# Shaping a nanobody against a Eubacteriales transcriptional repressor

The surface covered by this nanobody spans helices and a loop of its target, a transcriptional repressor from Eubacteriales. It combines several arginines, a glutamate and a small hydrophobic patch.

Target sequence: MWRKEEIIEEFRKRGMRITQQRLVIFDVIAGNEWESCKEIYCEAAKRDRTIGMATVYRTVRVLEEIGVLKHGYQYAPLSRPEQEPVDKISQ

Starting nanobody: DVQLQASGGGSVQAGGSLRLSCVASQNILRFDFMGWYRQVPGSQRERVALIFPIGTIYAGSVEGRFTISRDNAKNSIYLQMNNLKPEDSAVYYCRALDEGDYWGQGTQVTVSS

Backbone model:
Amino acid sequence: MWRKEEIIEEFRKRGMRITQQRLVIFDVIAGNEWESCKEIYCEAAKRDRTIGMATVYRTVRVLEEIGVLKHGYQYAPLSRPEQEPVDKISQ
Amino acid sequence: DVQLQASGGGSVQAGGSLRLSCVASQNILRFDFMGWYRQVPGSQRERVALIFPIGTIYAGSVEGRFTISRDNAKNSIYLQMNNLKPEDSAVYYCRALDEGDYWGQGTQVTVSS
Repeated sequence: MWRKEEIIEEFRKRGMRITQQRLVIFDVIAGNEWESCKEIYCEAAKRDRTIGMATVYRTVRVLEEIGVLKHGYQYAPLSRPEQEPVDKISQ
Repeated sequence: DVQLQASGGGSVQAGGSLRLSCVASQNILRFDFMGWYRQVPGSQRERVALIFPIGTIYAGSVEGRFTISRDNAKNSIYLQMNNLKPEDSAVYYCRALDEGDYWGQGTQVTVSS
């Protein structure tokens, strides 16, 4: 759903820097679905060998925090599954 | 090589306020964002509040009660926590992200009813 230009705009409106490596990562992410950060890294590294895993990890984390990537696009070890809220303990 | 020093935690009764501080060893203008996360034992850290060069983001559960702010001259960010609730009890962690992903040590916040 997200186009590269839309991702760029989300960075710009928050004052974040857009590097050439990040532009490659945005290309990889835009319009595609990935199951892990490792998959994103593998594709990005094919396009630009200077891109490291840490750069991809940080970029993906920023995109998750600003709402471009859904939280379900996690690349780290599986998180605890989401559970219903337990805030109704006093019923 | 960035160090983050979080402080300001403590114990307070529900409805009270606390102010957390995080001092960075480097110029904070370099980061994509800084922010606060919290963790209850046995759970993953959850986002509380983030501050970007422009704008902020809050978790829904704290919006309107917590305020993140920045003082560039002191290389610090702050979290003003008002109207605290027992469910706000957690270890709070400061984070900064740029080429590295840096975390401070935790500071405990305990809210009793």

Numbering runs sequentially along each chain, without an antibody scheme. All structures and outcomes here are computed predictions, and none has been checked in the laboratory.

At the start, the binder's Phe33 and Phe52 cover the hydrophobic patch, while its Tyr37, Arg47 and Arg95 make polar contacts with target Glu65. Each round is compared with the reference, meaning the best design so far.

## Round 1

Q: What does p.Asp32Pro + p.Asp98Arg do?

A: Predicted binding is greatly reduced, and the complex cannot be modelled reliably. In the reference, CDR1 Asp32 forms a salt bridge with target Arg22, and CDR3 Asp98 grazes target Arg58. Losing acids and adding a base may be costly near these arginines, but neither change is tested alone.

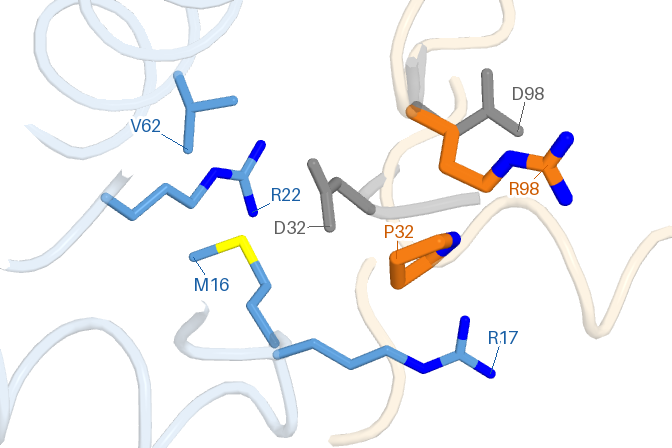
p.Asp32Pro + p.Asp98Arg on the earlier pose, with old side chains gray, new ones orange, and target Met16, Arg17, Arg22 and Val62 blue. Only one of the repeated predictions is pictured each time, with dashes for its possible hydrogen bonds; the text goes by what most predictions agree on, which may be fewer bonds.

## Round 2

Q: How does p.Ile57Glu in CDR2 fare?

A: It outperforms the start in silico and becomes the reference. Ile57 only skims target Arg14, Glu65 and Ile66, whereas glutamate forms a salt bridge with Arg14, a likely source of the gain. The binder also shifts: its Asp32 reaches target Val62 and its Leu97 reaches target Arg61, while its Leu50 and Glu99 loosen their contacts.

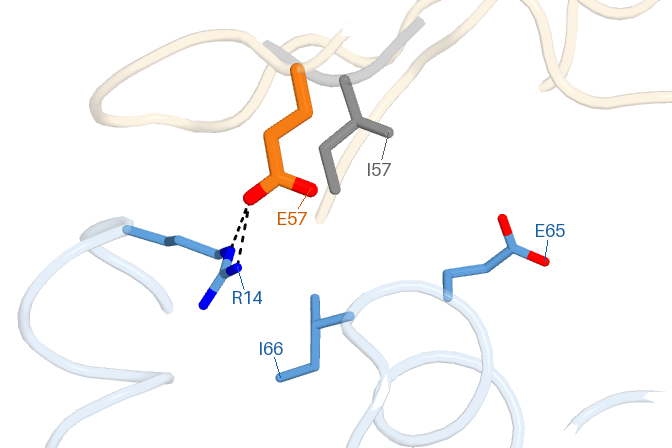
p.Ile57Glu with target Arg14, Glu65 and Ile66.

## Round 3

Q: What follows from p.Phe52His in CDR2?

A: Predicted binding is sharply reduced, with no dependable placement of the binder. Phe52 rests against target Arg14, Met16 and Ile66. Histidine keeps a ring but is smaller and more polar, probably a poor match for this greasy patch.

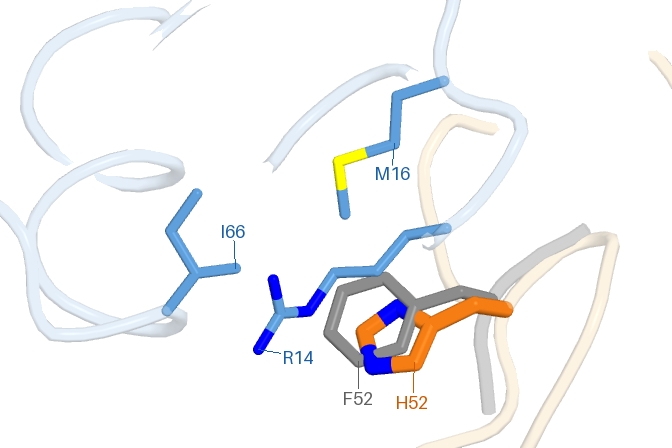
p.Phe52His with target Arg14, Met16 and Ile66.

## Round 4

Q: What is the effect of p.Pro53Val in CDR2?

A: The variant underperforms in silico. Both residues touch target Gly15, but the binder moves and its Arg47 loses the salt bridge to target Glu65. Proline's rigidity may help set the binder's orientation.

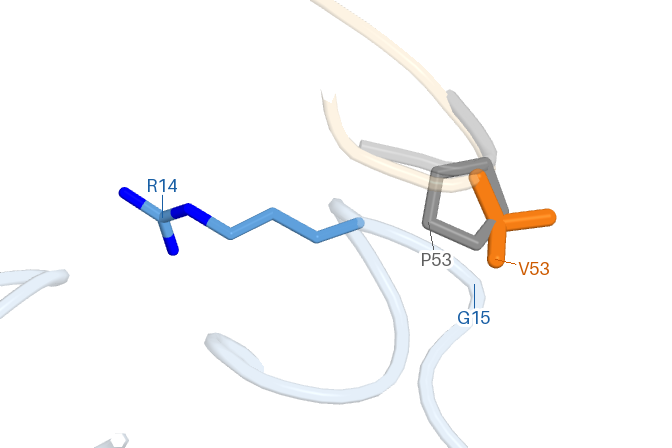
p.Pro53Val with target Arg14 and Gly15, the old binder overlaid on the new pose.

## Round 5

Q: How does p.Phe52Leu + p.Glu57Thr compare?

A: It underperforms by a wide margin in silico, and its pose is uncertain. Leucine is hydrophobic but lacks the broad ring of Phe52, and threonine cannot keep the salt bridge to target Arg14. Either CDR2 change could be responsible.

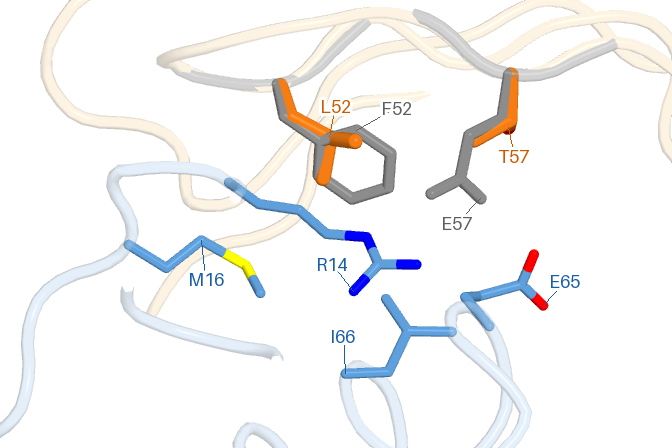
p.Phe52Leu + p.Glu57Thr on the earlier pose, with target Arg14, Met16, Glu65 and Ile66.

## Round 6

Q: What happens with p.Asp32Tyr in CDR1?

A: Predicted binding is essentially unchanged, so Asp32 stays. Tyrosine trades the salt bridge with target Arg22 for a hydrogen bond and lies against target Met16, Arg22 and Val62. In the shifted pose, binder Glu99 pairs with Arg22 and makes a backbone hydrogen bond to target Arg58, which may help balance the loss.

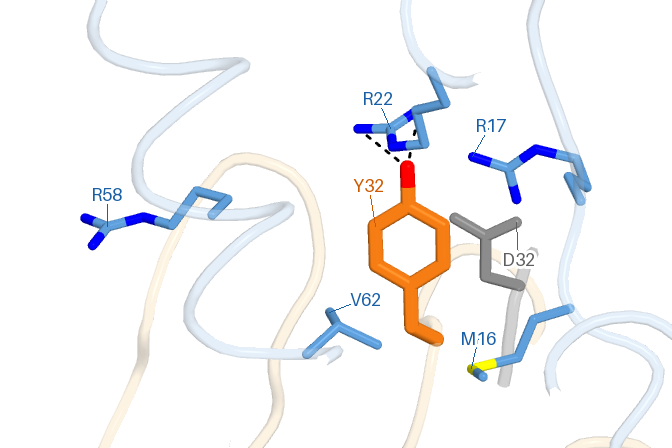
p.Asp32Tyr with target Met16, Arg17, Arg22, Arg58 and Val62.

## Round 7

Q: What does p.Phe33Asn in CDR1 do?

A: Predicted binding is strongly reduced, and no trustworthy pose emerges. Phe33 covers target Val62 and Glu65, a surface that small, polar asparagine probably cannot bury as well.

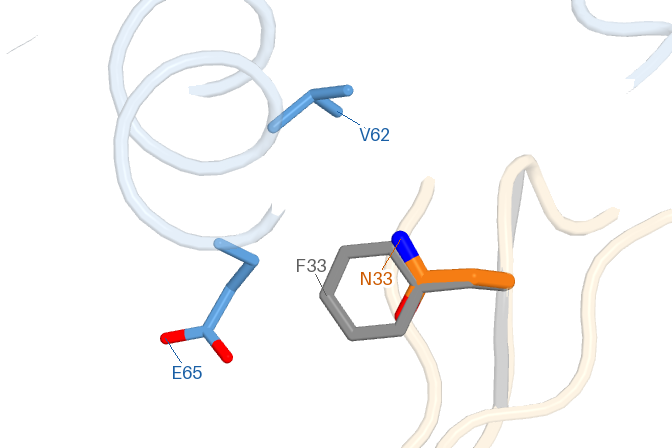
p.Phe33Asn on the earlier pose, with target Val62 and Glu65.

## Round 8

Q: How does p.Phe52Ala + p.Leu97Lys fare?

A: It greatly underperforms in silico and cannot be placed with confidence. Alanine removes the ring from the hydrophobic patch. In CDR3, lysine brings positive charge to where Leu97 meets target Arg58, Arg61 and Val62. Both changes plausibly hurt.

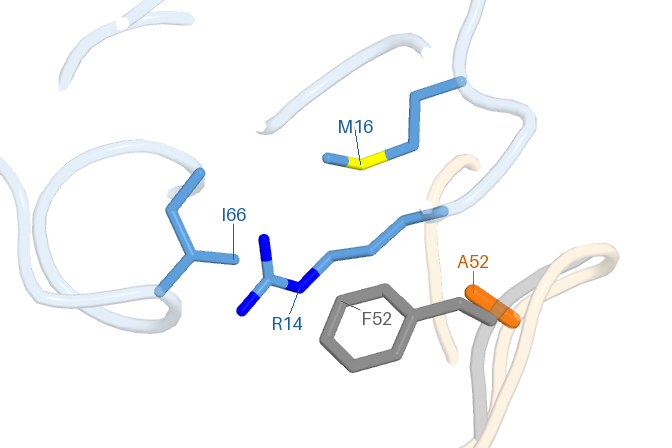
p.Phe52Ala on the earlier pose, with target Arg14, Met16 and Ile66.

## Round 9

Q: What comes of p.Leu50Lys + p.Phe52Gln in CDR2?

A: Predicted binding is greatly reduced, leaving no reliable contacts to inspect. Leu50 only brushes target Glu65. Lysine might pair with that acid, but any benefit seems outweighed, perhaps by exchanging the Phe52 ring for a polar amide.

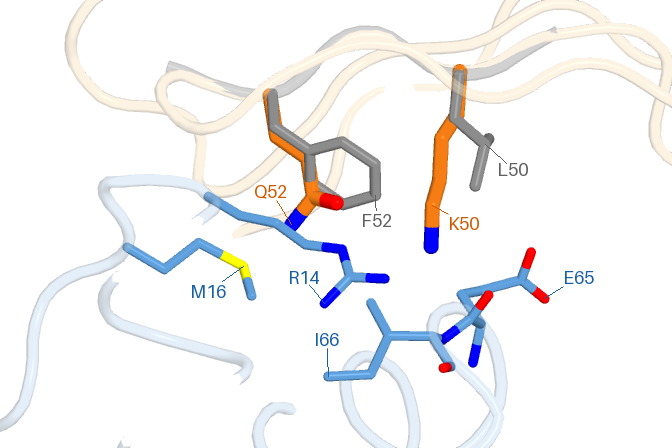
p.Leu50Lys + p.Phe52Gln on the earlier pose, with target Arg14, Met16, Glu65 and Ile66.

## Round 10

Q: What is the effect of p.Asp98Ala + p.Glu99Asp in CDR3?

A: Predicted binding is greatly improved, and both changes join Glu57 in the reference. Binder position 98 keeps its backbone hydrogen bond to target Arg58, and position 99 still hardly reaches the target. The pose shifts, bringing binder Arg30 near target Arg17, a like charge. These contacts do not explain the gain, and neither change can be credited alone.

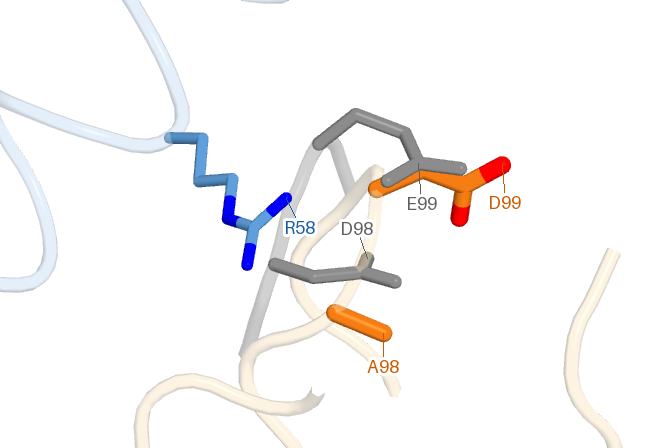
p.Asp98Ala + p.Glu99Asp with target Arg58, the old binder overlaid on the new pose.

## Round 11

Q: How does p.Phe33Met + p.Ile54Asn compare?

A: It underperforms in silico. In CDR2, Asn54 preserves the contacts of Ile54, including a backbone-to-backbone hydrogen bond with target Arg14. Met33 loses target Val62, and as the binder shifts, its Leu97 leaves target Arg58 while its Asp32 gains target Met16. The lost packing may account for the result.

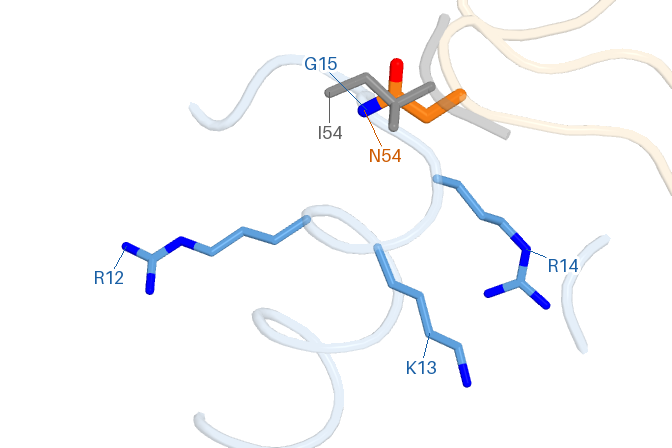
p.Ile54Asn with target Arg12, Lys13, Arg14 and Gly15.

## Round 12

Q: What happens with p.Leu50Trp in CDR2?

A: Predicted binding is sharply reduced. Tryptophan presses against target Glu65, which leucine scarcely reaches, and binder Arg30 no longer sits close to target Arg17. Neither difference obviously explains the loss, though the bulky ring might disturb the polar contacts around Glu65.

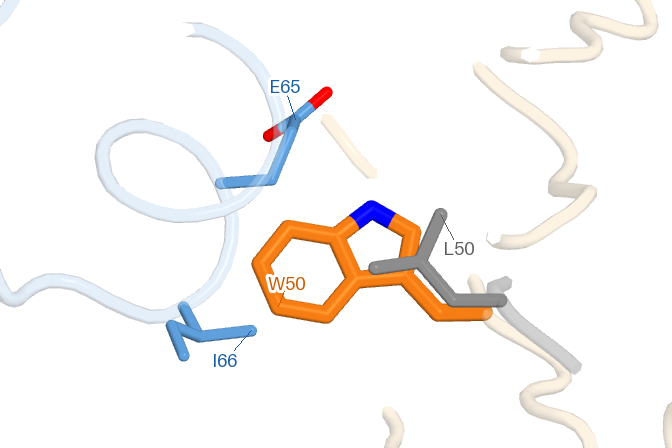
p.Leu50Trp with target Glu65 and Ile66.

## Round 13

Q: What does p.Arg30Met in CDR1 do?

A: It leaves predicted binding about unchanged, and Arg30 stays. Methionine lies against target Arg17 and removes the pairing of like charges, which suggests that this repulsion costs little.

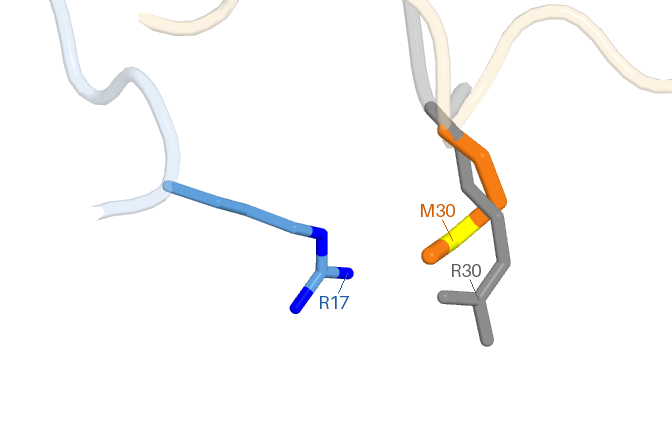
p.Arg30Met with target Arg17.

## Round 14

Q: How does p.Phe33Trp + p.Asp101His fare?

A: The pair heavily underperforms in silico, without a credible pose. Tryptophan may be too large for the place Phe33 fills over target Val62 and Glu65. Histidine also removes the CDR3 acid that pairs with target Arg61, so the cause remains open.

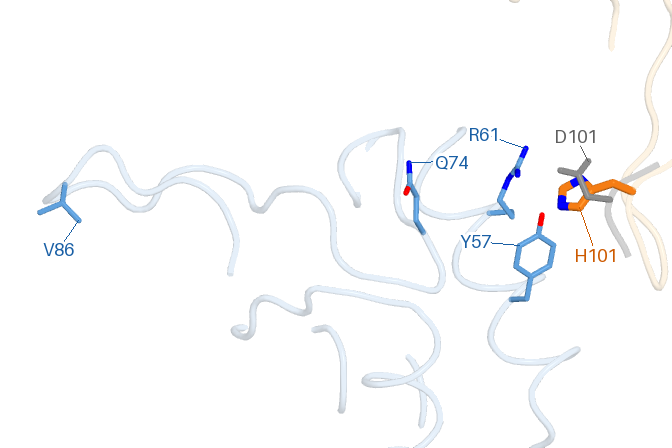
p.Asp101His with target Tyr57, Arg61, Gln74 and Val86.

## Round 15

Q: What follows from p.Leu97Val in CDR3?

A: Predicted binding is reduced. Leucine contacts target Arg58, Arg61 and Val62, whereas the shorter valine only grazes Val62. Both are hydrophobic, so reach appears to matter here.

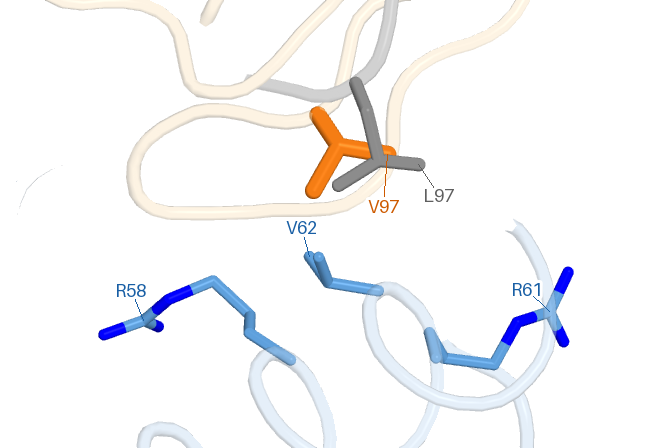
p.Leu97Val with target Arg58, Arg61 and Val62.

## Round 16

Q: What comes of p.Asp32Glu + p.Arg95Tyr?

A: Predicted binding is strongly reduced, and the binder's position is unresolved. In the reference, Asp32 forms salt bridges with target Arg22 and Arg58, a geometry that longer glutamate may upset. In CDR3, tyrosine removes a like charge near target Arg61 but also gives up the salt bridge to target Glu65.

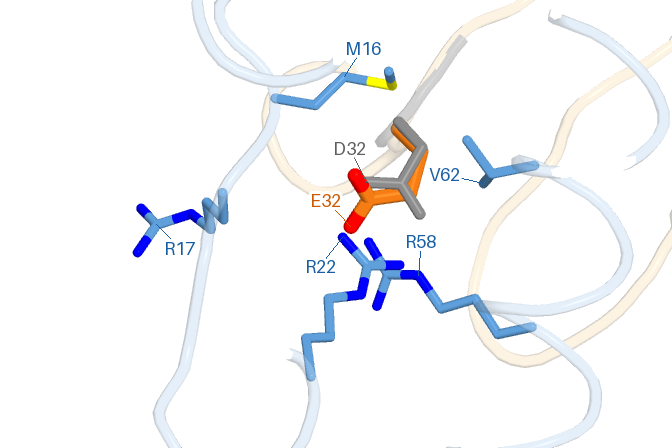
p.Asp32Glu on the earlier pose, with target Met16, Arg17, Arg22, Arg58 and Val62.

## Round 17

Q: How does p.Asp32Ser + p.Ile54Tyr compare?

A: It underperforms by a large margin in silico. Tyr54 keeps the backbone bond to target Arg14 and adds contact with target Lys13. Ser32 loses the aspartate's salt bridges, and the shifted binder's Leu97 leaves target Arg58. The missing charge is a plausible cause, though it is not isolated.

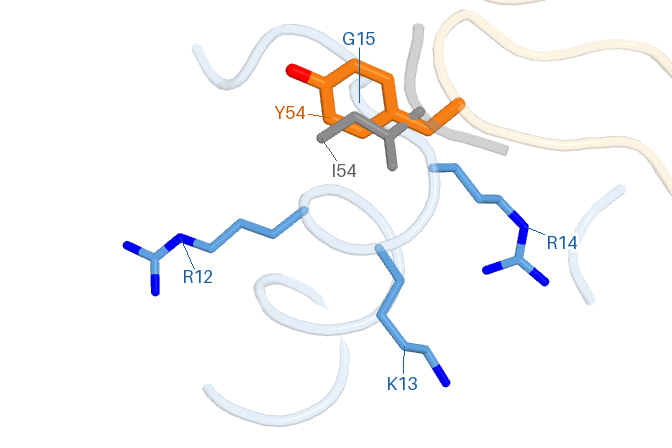
p.Ile54Tyr with target Arg12, Lys13, Arg14 and Gly15.

## The resulting design

The best design carries p.Ile57Glu + p.Asp98Ala + p.Glu99Asp. It far outperforms the start in silico, and its interface is modelled with confidence.

Final sequence: DVQLQASGGGSVQAGGSLRLSCVASQNILRFDFMGWYRQVPGSQRERVALIFPIGTEYAGSVEGRFTISRDNAKNSIYLQMNNLKPEDSAVYYCRALADGDYWGQGTQVTVSS

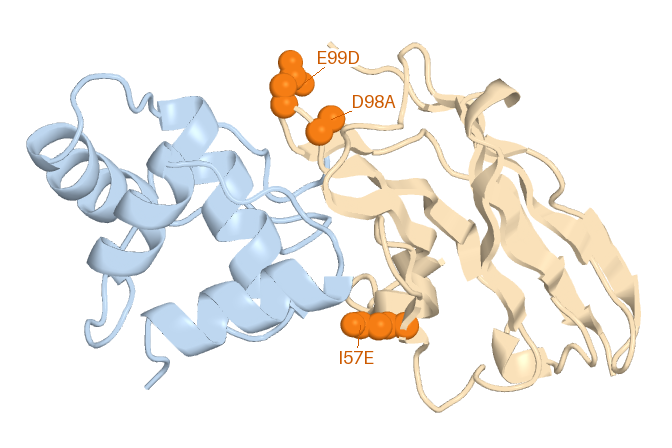
The final complex, with the target pale blue, the binder pale orange and side chains that differ from the start as orange spheres.

## What this target wants

The predictions favor a hydrophobic center: binder Phe52 against target Arg14, Met16 and Ile66, binder Phe33 over target Val62, and a side chain with leucine's reach at binder position 97. Proline is preferred to valine at position 53.

Around that center, they favor complementary charge. Binder Glu57 facing target Arg14 has the most direct support. The modelled interface also pairs binder Asp32 with target Arg22 and Arg58, and binder Asp101 with target Arg61, while binder Tyr37, Arg47 and Arg95 hold target Glu65. Acids are not needed everywhere: tyrosine is tolerated at binder position 32 when Glu99 is present, and Ala98 with Asp99 is favored despite carrying less negative charge.

The predictions argue against smaller or polar replacements for either phenylalanine, shortening Leu97, and tryptophan's bulk at binder position 50. They also suggest caution in giving up a salt bridge without a compensating contact.